# Mutating an antibody Fv against a muconolactone isomerase domain protein

The target is a muconolactone isomerase domain-containing protein from Bacteroidota.

Target sequence: MKRVQVNIINYLNKITNLQELMPKEFAVVGQWKEQGILEHLYVKDDNTGAFLVFKDTDEARVKELISTLPMFKYFDNVVYSSTEMQF

Starting heavy (HC) and light (LC) chains, each numbered sequentially: VH: QVQLVQSGGGLVQPGGSLRVSCAASGFTLSDYSIDWVRQAPGKGFEWVGRSGREDDDPTTEYAASVRGRFTISRHTSEDLLYLELNTVKTEDTAVYFCARAPLYDPDSDDPDYKSGIWGQGTMVTVSS VL: DIQMTQSPSSVSASVGDRVIITCRASQGIIFLLAWYQQKPGRAPRLLIYDASTLASGVPSRFSGRGSGTEFTLTINSLQPEDFATYYCQQLLRLPFTFGGGTKVEIK

Predicted starting complex, target first:
Amino acid sequence: MKRVQVNIINYLNKITNLQELMPKEFAVVGQWKEQGILEHLYVKDDNTGAFLVFKDTDEARVKELISTLPMFKYFDNVVYSSTEMQF
Amino acid sequence: QVQLVQSGGGLVQPGGSLRVSCAASGFTLSDYSIDWVRQAPGKGFEWVGRSGREDDDPTTEYAASVRGRFTISRHTSEDLLYLELNTVKTEDTAVYFCARAPLYDPDSDDPDYKSGIWGQGTMVTVSS
Amino acid sequence: DIQMTQSPSSVSASVGDRVIITCRASQGIIFLLAWYQQKPGRAPRLLIYDASTLASGVPSRFSGRGSGTEFTLTINSLQPEDFATYYCQQLLRLPFTFGGGTKVEIK
């Protein structure tokens, strides 16, 4: 079973309109979860970004989805990994 | 002095309409999102809606309990924000507050950016 | 909707006491949590935003901690003017829900 793993590096303490952007960001990722394409979202404990796990898709589609996030222009780096689930 | 000054309110019958206003003083309304929050007598708070800042995302959001009945409008040339309560119910009886969230900007030299600003509140009573 | 549960619902304490108020979210809210103080007949006053950032003009005896689902407001040396009701609010997901409040009474 294939998964696309995404590591977002995003320093939240540097975003000046975070209280307006974050609810919009979470509305979008909530939509992806409801649609079934986003399986997991993990926010890093040090507030430096997130890990996302996408299913039933490919890396090109995930890059397109990530680019639509309200906070995308503030991301310091995004690393995509195509993976195969072992268990 | 940065403040939000409210006016309007009062007594309205069920099914009626009423308008509450919120005036910005000492800051430019178009630069900020403003929330409406209500508190029923002797109870806690309920978020009512948000008018998004005009320079970034001019969207308006409503709580499900008021969506379709309440309208938030901005008159930014006058630094005024309105909450229009339509088709009111007895459960809409509350003190209504407008509020500006603190600006998260560590580089700002605005002395009020961290304070969060609340209006003084406006009582709306829905009763026959 | 994210449910915010505050505890205790009330507390009686003496001047100089340390008071701890807890707020629990039904889902993770990262650090997007505010604390407010409200005295009877008045608008709430922002104390803490982003879980731990002290609002302007708020005395340093107030502090906030937490991330994810569990948050605390601490009043380190209770003063007579701290008699009030305290509320938390999450600001991550619409609707921006509040806790039920904690009434702090001075003995």

All structures and outcomes below are computed predictions, and none has been verified by measurement.

## HC Arg50→Tyr, HC Asp57→Val and LC Ile30→Gly

Computed binding goes down sharply with these mutations. In the parent, here the starting design, HC Asp57 in CDR-H2 forms a salt bridge with target Lys24, while HC Arg50 grazes target Gln19 and Glu20. LC Ile30 in CDR-L1 rests against target Met22, Phe26 and Val43, a hydrophobic patch that glycine has no side chain to cover. The mutant cannot be placed reliably, so the cause is uncertain.

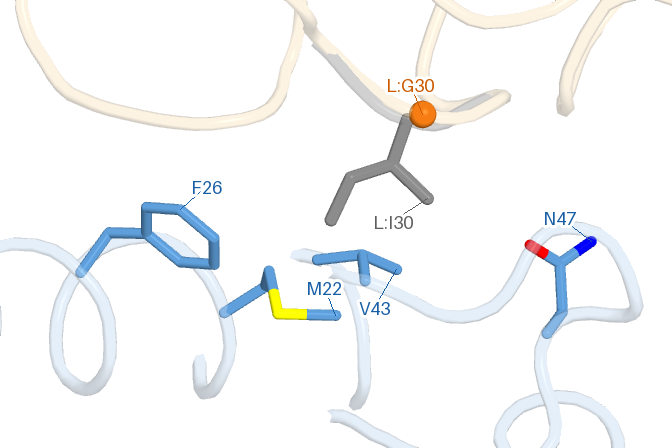
LC Ile30→Gly overlaid on the parent's pose, with the old side chain gray, the new residue orange, and target Met22, Phe26, Val43 and Asn47 blue. Each close-up shows one of several predicted models, with close polar atoms joined by dashes; the description keeps to bonds found in a majority of the models.

## HC Leu103→Phe and HC Tyr104→Arg

This CDR-H3 mutant ranks level with the parent. HC Tyr104 hydrogen-bonds to the backbone of target Asn13 and lies against Asn13, Ile15 and Thr16; arginine keeps only Thr16. New contacts, from HC Phe103 to target Asn17 and from LC Leu32 to target Leu18, may compensate. The parent stays.

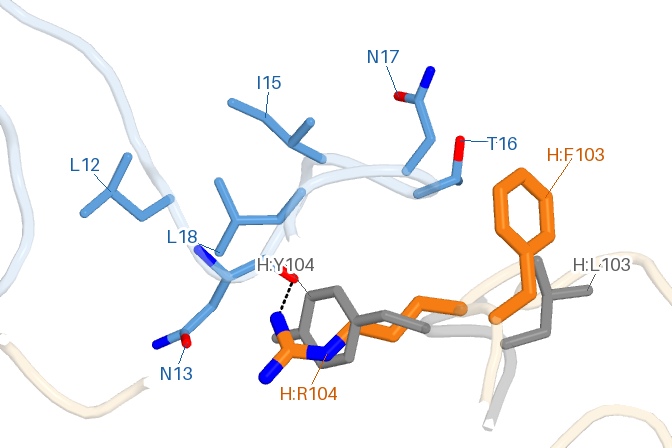
HC Tyr104→Arg and Leu103→Phe near target Asn13, Ile15, Thr16 and Asn17.

## HC Asp57→Val, HC Tyr104→Trp and LC Leu92→Trp

By the model, this mutant is far less likely to bind. HC Valine 57 cannot form the salt bridge to target Lys24, and the tryptophans add bulk in CDR-H3 and in CDR-L3, where LC Leu92 meets target Met22 and Phe26. Crowding is possible, but there is no dependable pose to show it.

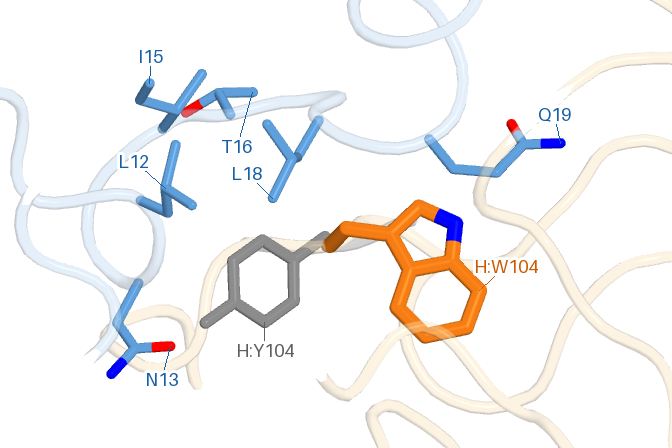
HC Tyr104→Trp beside target Asn13, Ile15 and Thr16.

## HC Tyr104→Phe and LC Leu92→Val

Computed binding holds steady, and neither mutation is kept. Lacking the hydroxyl, HC Phe104 loses the hydrogen bond to target Asn13 and only brushes Thr16. The shorter LC Val92 reaches target Phe26 but no longer Met22. The lost contacts appear dispensable.

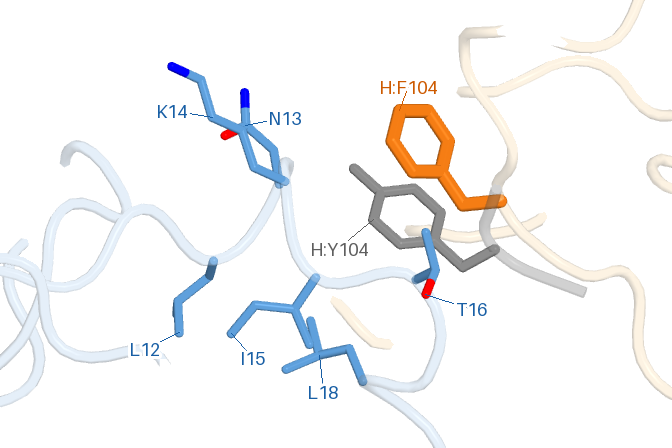
HC Tyr104→Phe with target Asn13, Lys14, Ile15 and Thr16.

## HC Asp57→Gly and HC Tyr104→Leu

The pair is computed to be neutral, so the parent stands. HC Gly57 gives up the salt bridge to target Lys24, and HC Leu104 retains only target Thr16. Neither that salt bridge nor the aromatic ring seems essential.

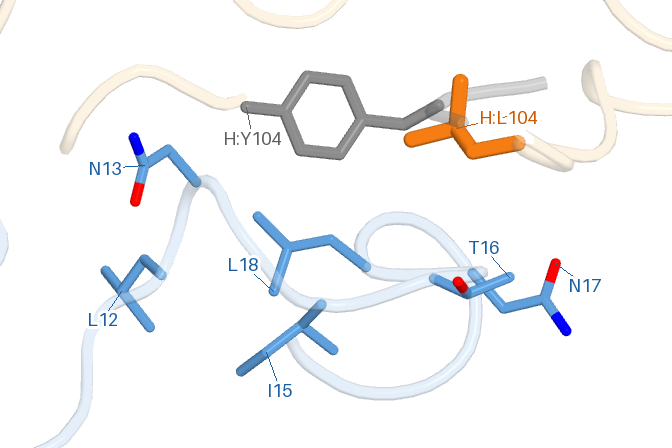
HC Tyr104→Leu near target Asn13, Ile15 and Thr16.

## LC Leu32→Phe and LC Leu92→Phe

These mutations are expected to hurt badly. Both leucines, one in CDR-L1 and one in CDR-L3, sit against target Met22. Two rigid rings may be too much for that shared space, although the model finds no convincing placement for the mutant.

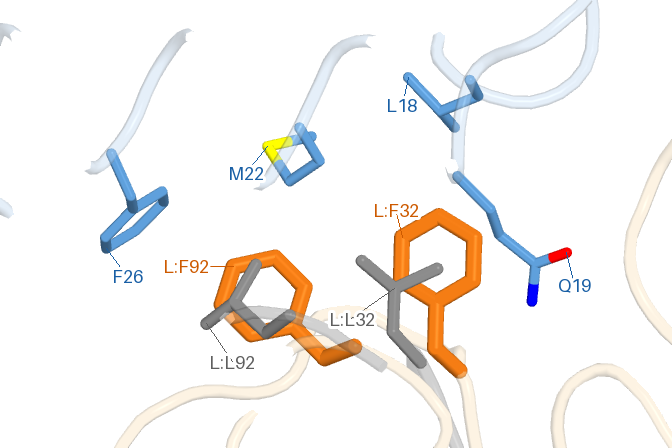
LC Leu92→Phe and Leu32→Phe around target Leu18, Gln19, Met22 and Phe26.

## HC Leu103→Thr and LC Phe31→Ala

The mutant ranks worse. HC Leu103 only skims target Thr16, whereas LC Phe31 in CDR-L1 covers target Leu12, Leu18 and Asn47. Loss of that broad nonpolar ring is the likelier cause, but the mutations come together and the new pose is uncertain.

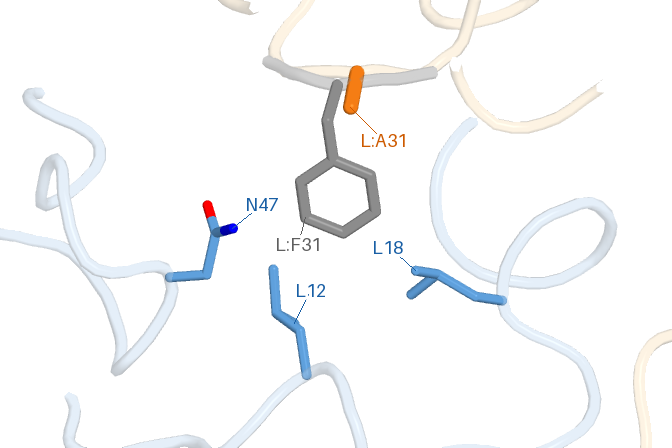
LC Phe31→Ala facing target Leu12, Leu18 and Asn47.

## HC Leu103→Gln, HC Tyr104→Arg and LC Phe96→Tyr

This combination is computed to be unfavorable. HC Gln103 makes no lasting contact, and HC Arg104 lies against target Thr16 and Leu18, leaving Asn13 and Ile15. In CDR-L3, LC Tyr96 stays on target Pro23 and adds a hydrogen bond to the Gln19 backbone. HC Asp56 also gains a salt bridge to target Lys24. Given these gains, the contacts do not explain the decline.

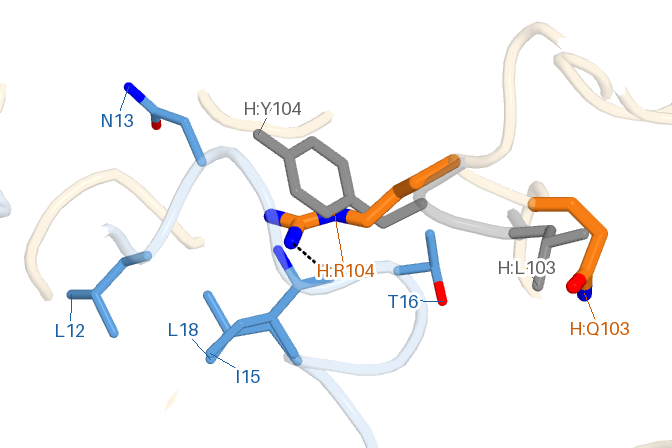
HC Tyr104→Arg and Leu103→Gln beside target Asn13, Thr16 and Leu18.

## HC Tyr104→Arg, LC Phe31→Val and LC Leu92→Phe

Computed binding goes down. HC Arg104 keeps only target Thr16, while LC Phe92 preserves the contacts with target Met22 and Phe26. LC Val31 loses target Leu12 and Leu18 and scarcely reaches Asn47, and LC Ile30 trades target Phe26 for Leu12 and Asn47. Both mutants that shrink LC Phe31 thus fare poorly, suggesting that its ring matters, though neither isolates it.

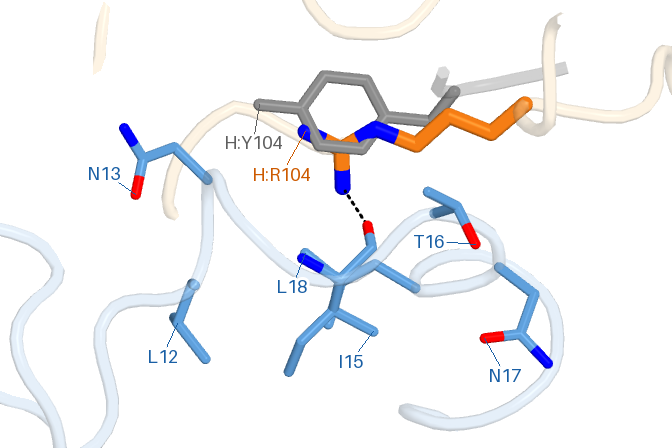
HC Tyr104→Arg with target Asn13, Ile15 and Thr16.

## HC Tyr32→Phe, HC Asp57→Tyr and LC Asp50→Glu

The ranking is essentially unchanged, and the starting design remains the parent. HC Phe32 in CDR-H1 loses a faint contact with target Glu20. HC Tyr57 leaves target Lys24, but HC Asp56 takes over the salt bridge, perhaps offsetting the loss. In CDR-L2, the longer LC Glu50 grazes target Leu18 as well as Gln19.

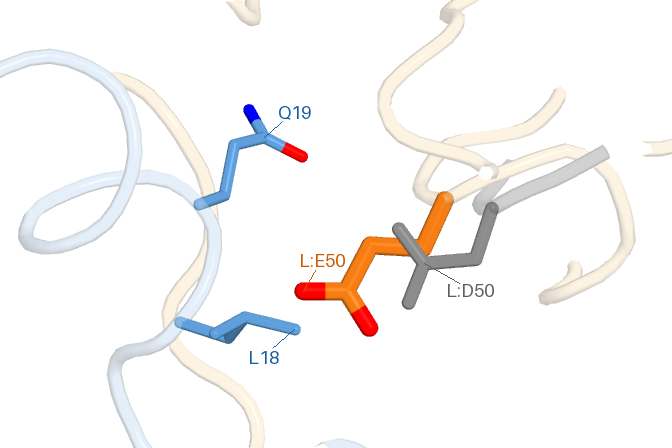
LC Asp50→Glu next to target Leu18 and Gln19.

## HC Ser33→Leu and HC Tyr104→Leu

Computed binding goes up, and this mutant becomes the parent. In CDR-H1, HC Leu33 gives up serine's hydrogen bonds to target Glu20 but still presses against it. HC Leu104 meets target Gln19 instead of Asn13, Ile15 and Thr16. Leucine may suit the methylene stems of these polar side chains. HC Leu104 appeared earlier in a neutral mutant, which hints at a role for HC Leu33 without isolating it.

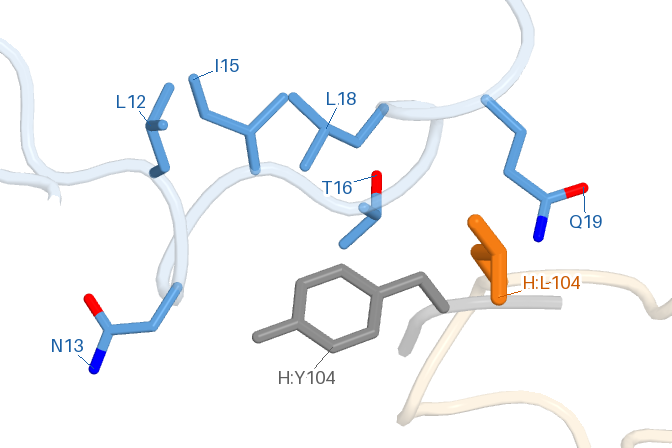
HC Tyr104→Leu near target Asn13, Thr16 and Gln19.

## HC Thr59→Ser and LC Leu92→Thr

These mutations are expected to help, and both are carried forward. HC Ser59 in CDR-H2 just reaches target Lys24, where threonine had no stable contact. The smaller LC Thr92 still meets target Met22 and Phe26. Nearby, LC Ile30 gains target Met22 and LC Leu32 gains target Leu18, while LC Asp50 loses a hydrogen bond to target Gln19. The light chain may be settling more closely onto the hydrophobic patch.

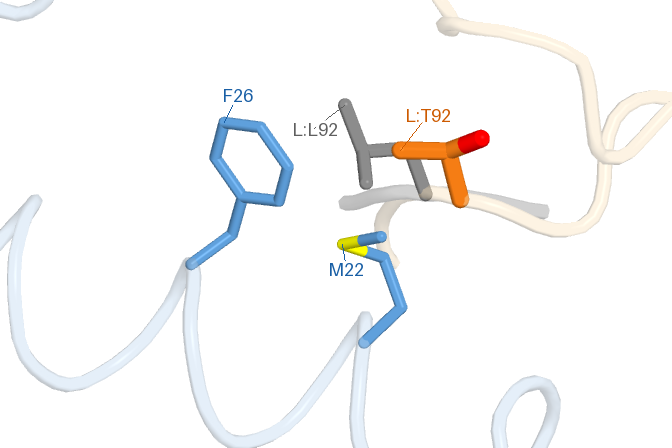
LC Leu92→Thr against target Met22 and Phe26.

## HC Leu104→Tyr and LC Leu91→Tyr

The model rates this mutant less likely to bind than its parent. HC Tyr104 firms up a marginal contact with target Thr16. LC Tyr91 in CDR-L3 leans on target Gln19, where leucine only skimmed Gln19 and Pro23. These contacts offer no clear reason for the loss.

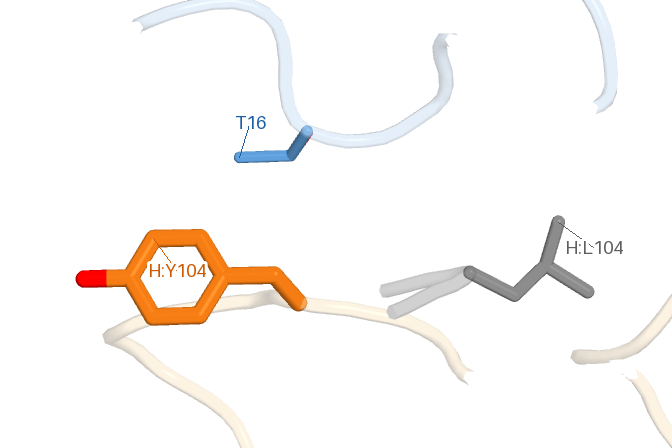
HC Leu104→Tyr beside target Thr16, with the parent overlaid on the mutant's pose.

## HC Gly52→Asp, HC Asp57→Gly and LC Leu94→Tyr

The mutant ranks better and replaces the parent. Neither CDR-H2 position holds a target contact before or after. In CDR-L3, LC Tyr94 lies against target Pro23, which leucine hardly reached, and LC Asp50 regains its hydrogen bond to target Gln19. Aromatic rings pair well with proline, a plausible explanation, though indirect HC effects cannot be excluded.

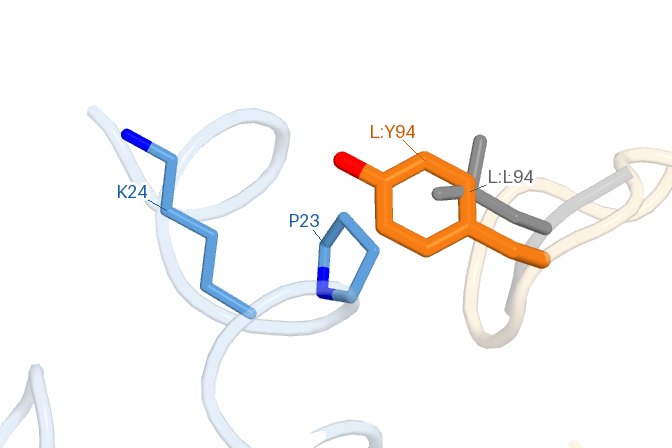
LC Leu94→Tyr with target Pro23 and Lys24.

## HC Leu33→Arg and HC Arg50→Gly

The pair is computed to be unfavorable. HC Arg33 abandons target Glu20 and only brushes Gln19 and Pro23, while HC Gly50 loses arginine's hydrogen bond to the target Gln19 backbone. HC Asp52 and Asp56 gain salt bridges to target Lys24, but HC Asp56 also nears target Glu20. That repulsion and the lost contacts may outweigh the gains.

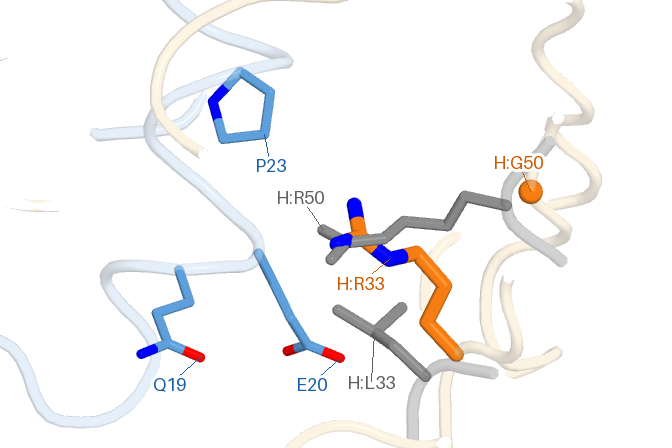
HC Leu33→Arg and Arg50→Gly near target Gln19, Glu20 and Pro23.

## HC Arg53→Tyr and LC Phe96→Trp

Computed binding falls steeply. In CDR-H2, HC Tyr53 replaces a salt bridge to target Glu20 with a hydrogen bond and packing. LC Trp96 stays on target Pro23, but HC Arg50 and LC Asp50 both lose their hydrogen bonds to target Gln19. The missing charge, the larger ring or both could be responsible.

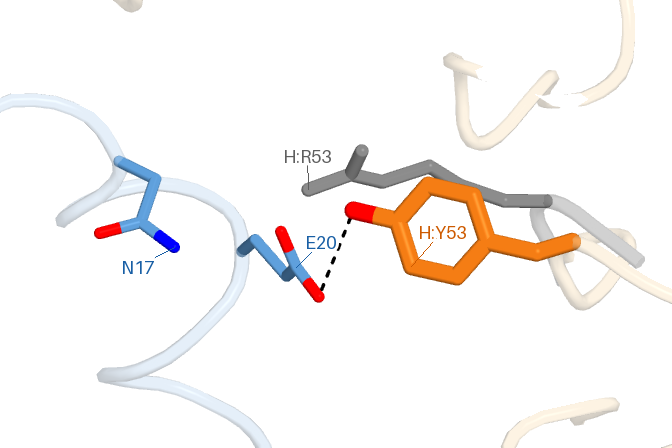
HC Arg53→Tyr beside target Asn17 and Glu20.

## The final design

The best design carries HC Ser33→Leu, Gly52→Asp, Asp57→Gly, Thr59→Ser and Tyr104→Leu, with LC Leu92→Thr and Leu94→Tyr. It ranks far better than the start, and its interface is predicted with confidence.

Final sequences: VH: QVQLVQSGGGLVQPGGSLRVSCAASGFTLSDYLIDWVRQAPGKGFEWVGRSDREDDGPSTEYAASVRGRFTISRHTSEDLLYLELNTVKTEDTAVYFCARAPLLDPDSDDPDYKSGIWGQGTMVTVSS VL: DIQMTQSPSSVSASVGDRVIITCRASQGIIFLLAWYQQKPGRAPRLLIYDASTLASGVPSRFSGRGSGTEFTLTINSLQPEDFATYYCQQLTRYPFTFGGGTKVEIK

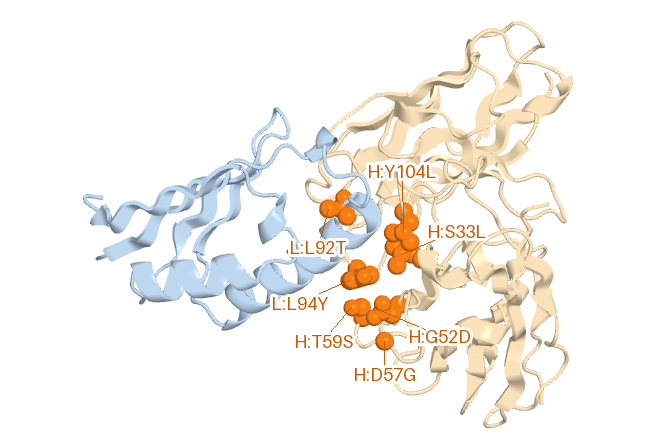
The final complex, with the target pale blue, the binder pale orange and the mutated side chains as orange spheres.

## What the predictions favor

On the light chain, the predictions favor hydrophobic side chains at LC Ile30, Phe31 and Leu32, covering target Leu12, Leu18, Met22, Phe26 and Val43. A compact LC Thr92 joins LC Arg93 against target Phe26, and aromatic LC Tyr94 and Phe96 meet target Pro23.

At target Glu20, they favor the positive charge of HC Arg53 alongside nonpolar HC Leu33. Target Gln19 takes hydrogen bonds from HC Arg50 and LC Asp50, and HC Pro106 rests on target Thr16. HC positions 57 and 104 accept several side chains.

The mutations to avoid, all judged in combinations, are those that shrink LC Ile30 or Phe31, remove HC Arg50 or Arg53, place valine at HC 57, or enlarge LC positions 32, 91, 92 or 96. Preserving the hydrophobic cover and the polar partners of target Gln19 and Glu20 appears to matter more than simply adding contacts.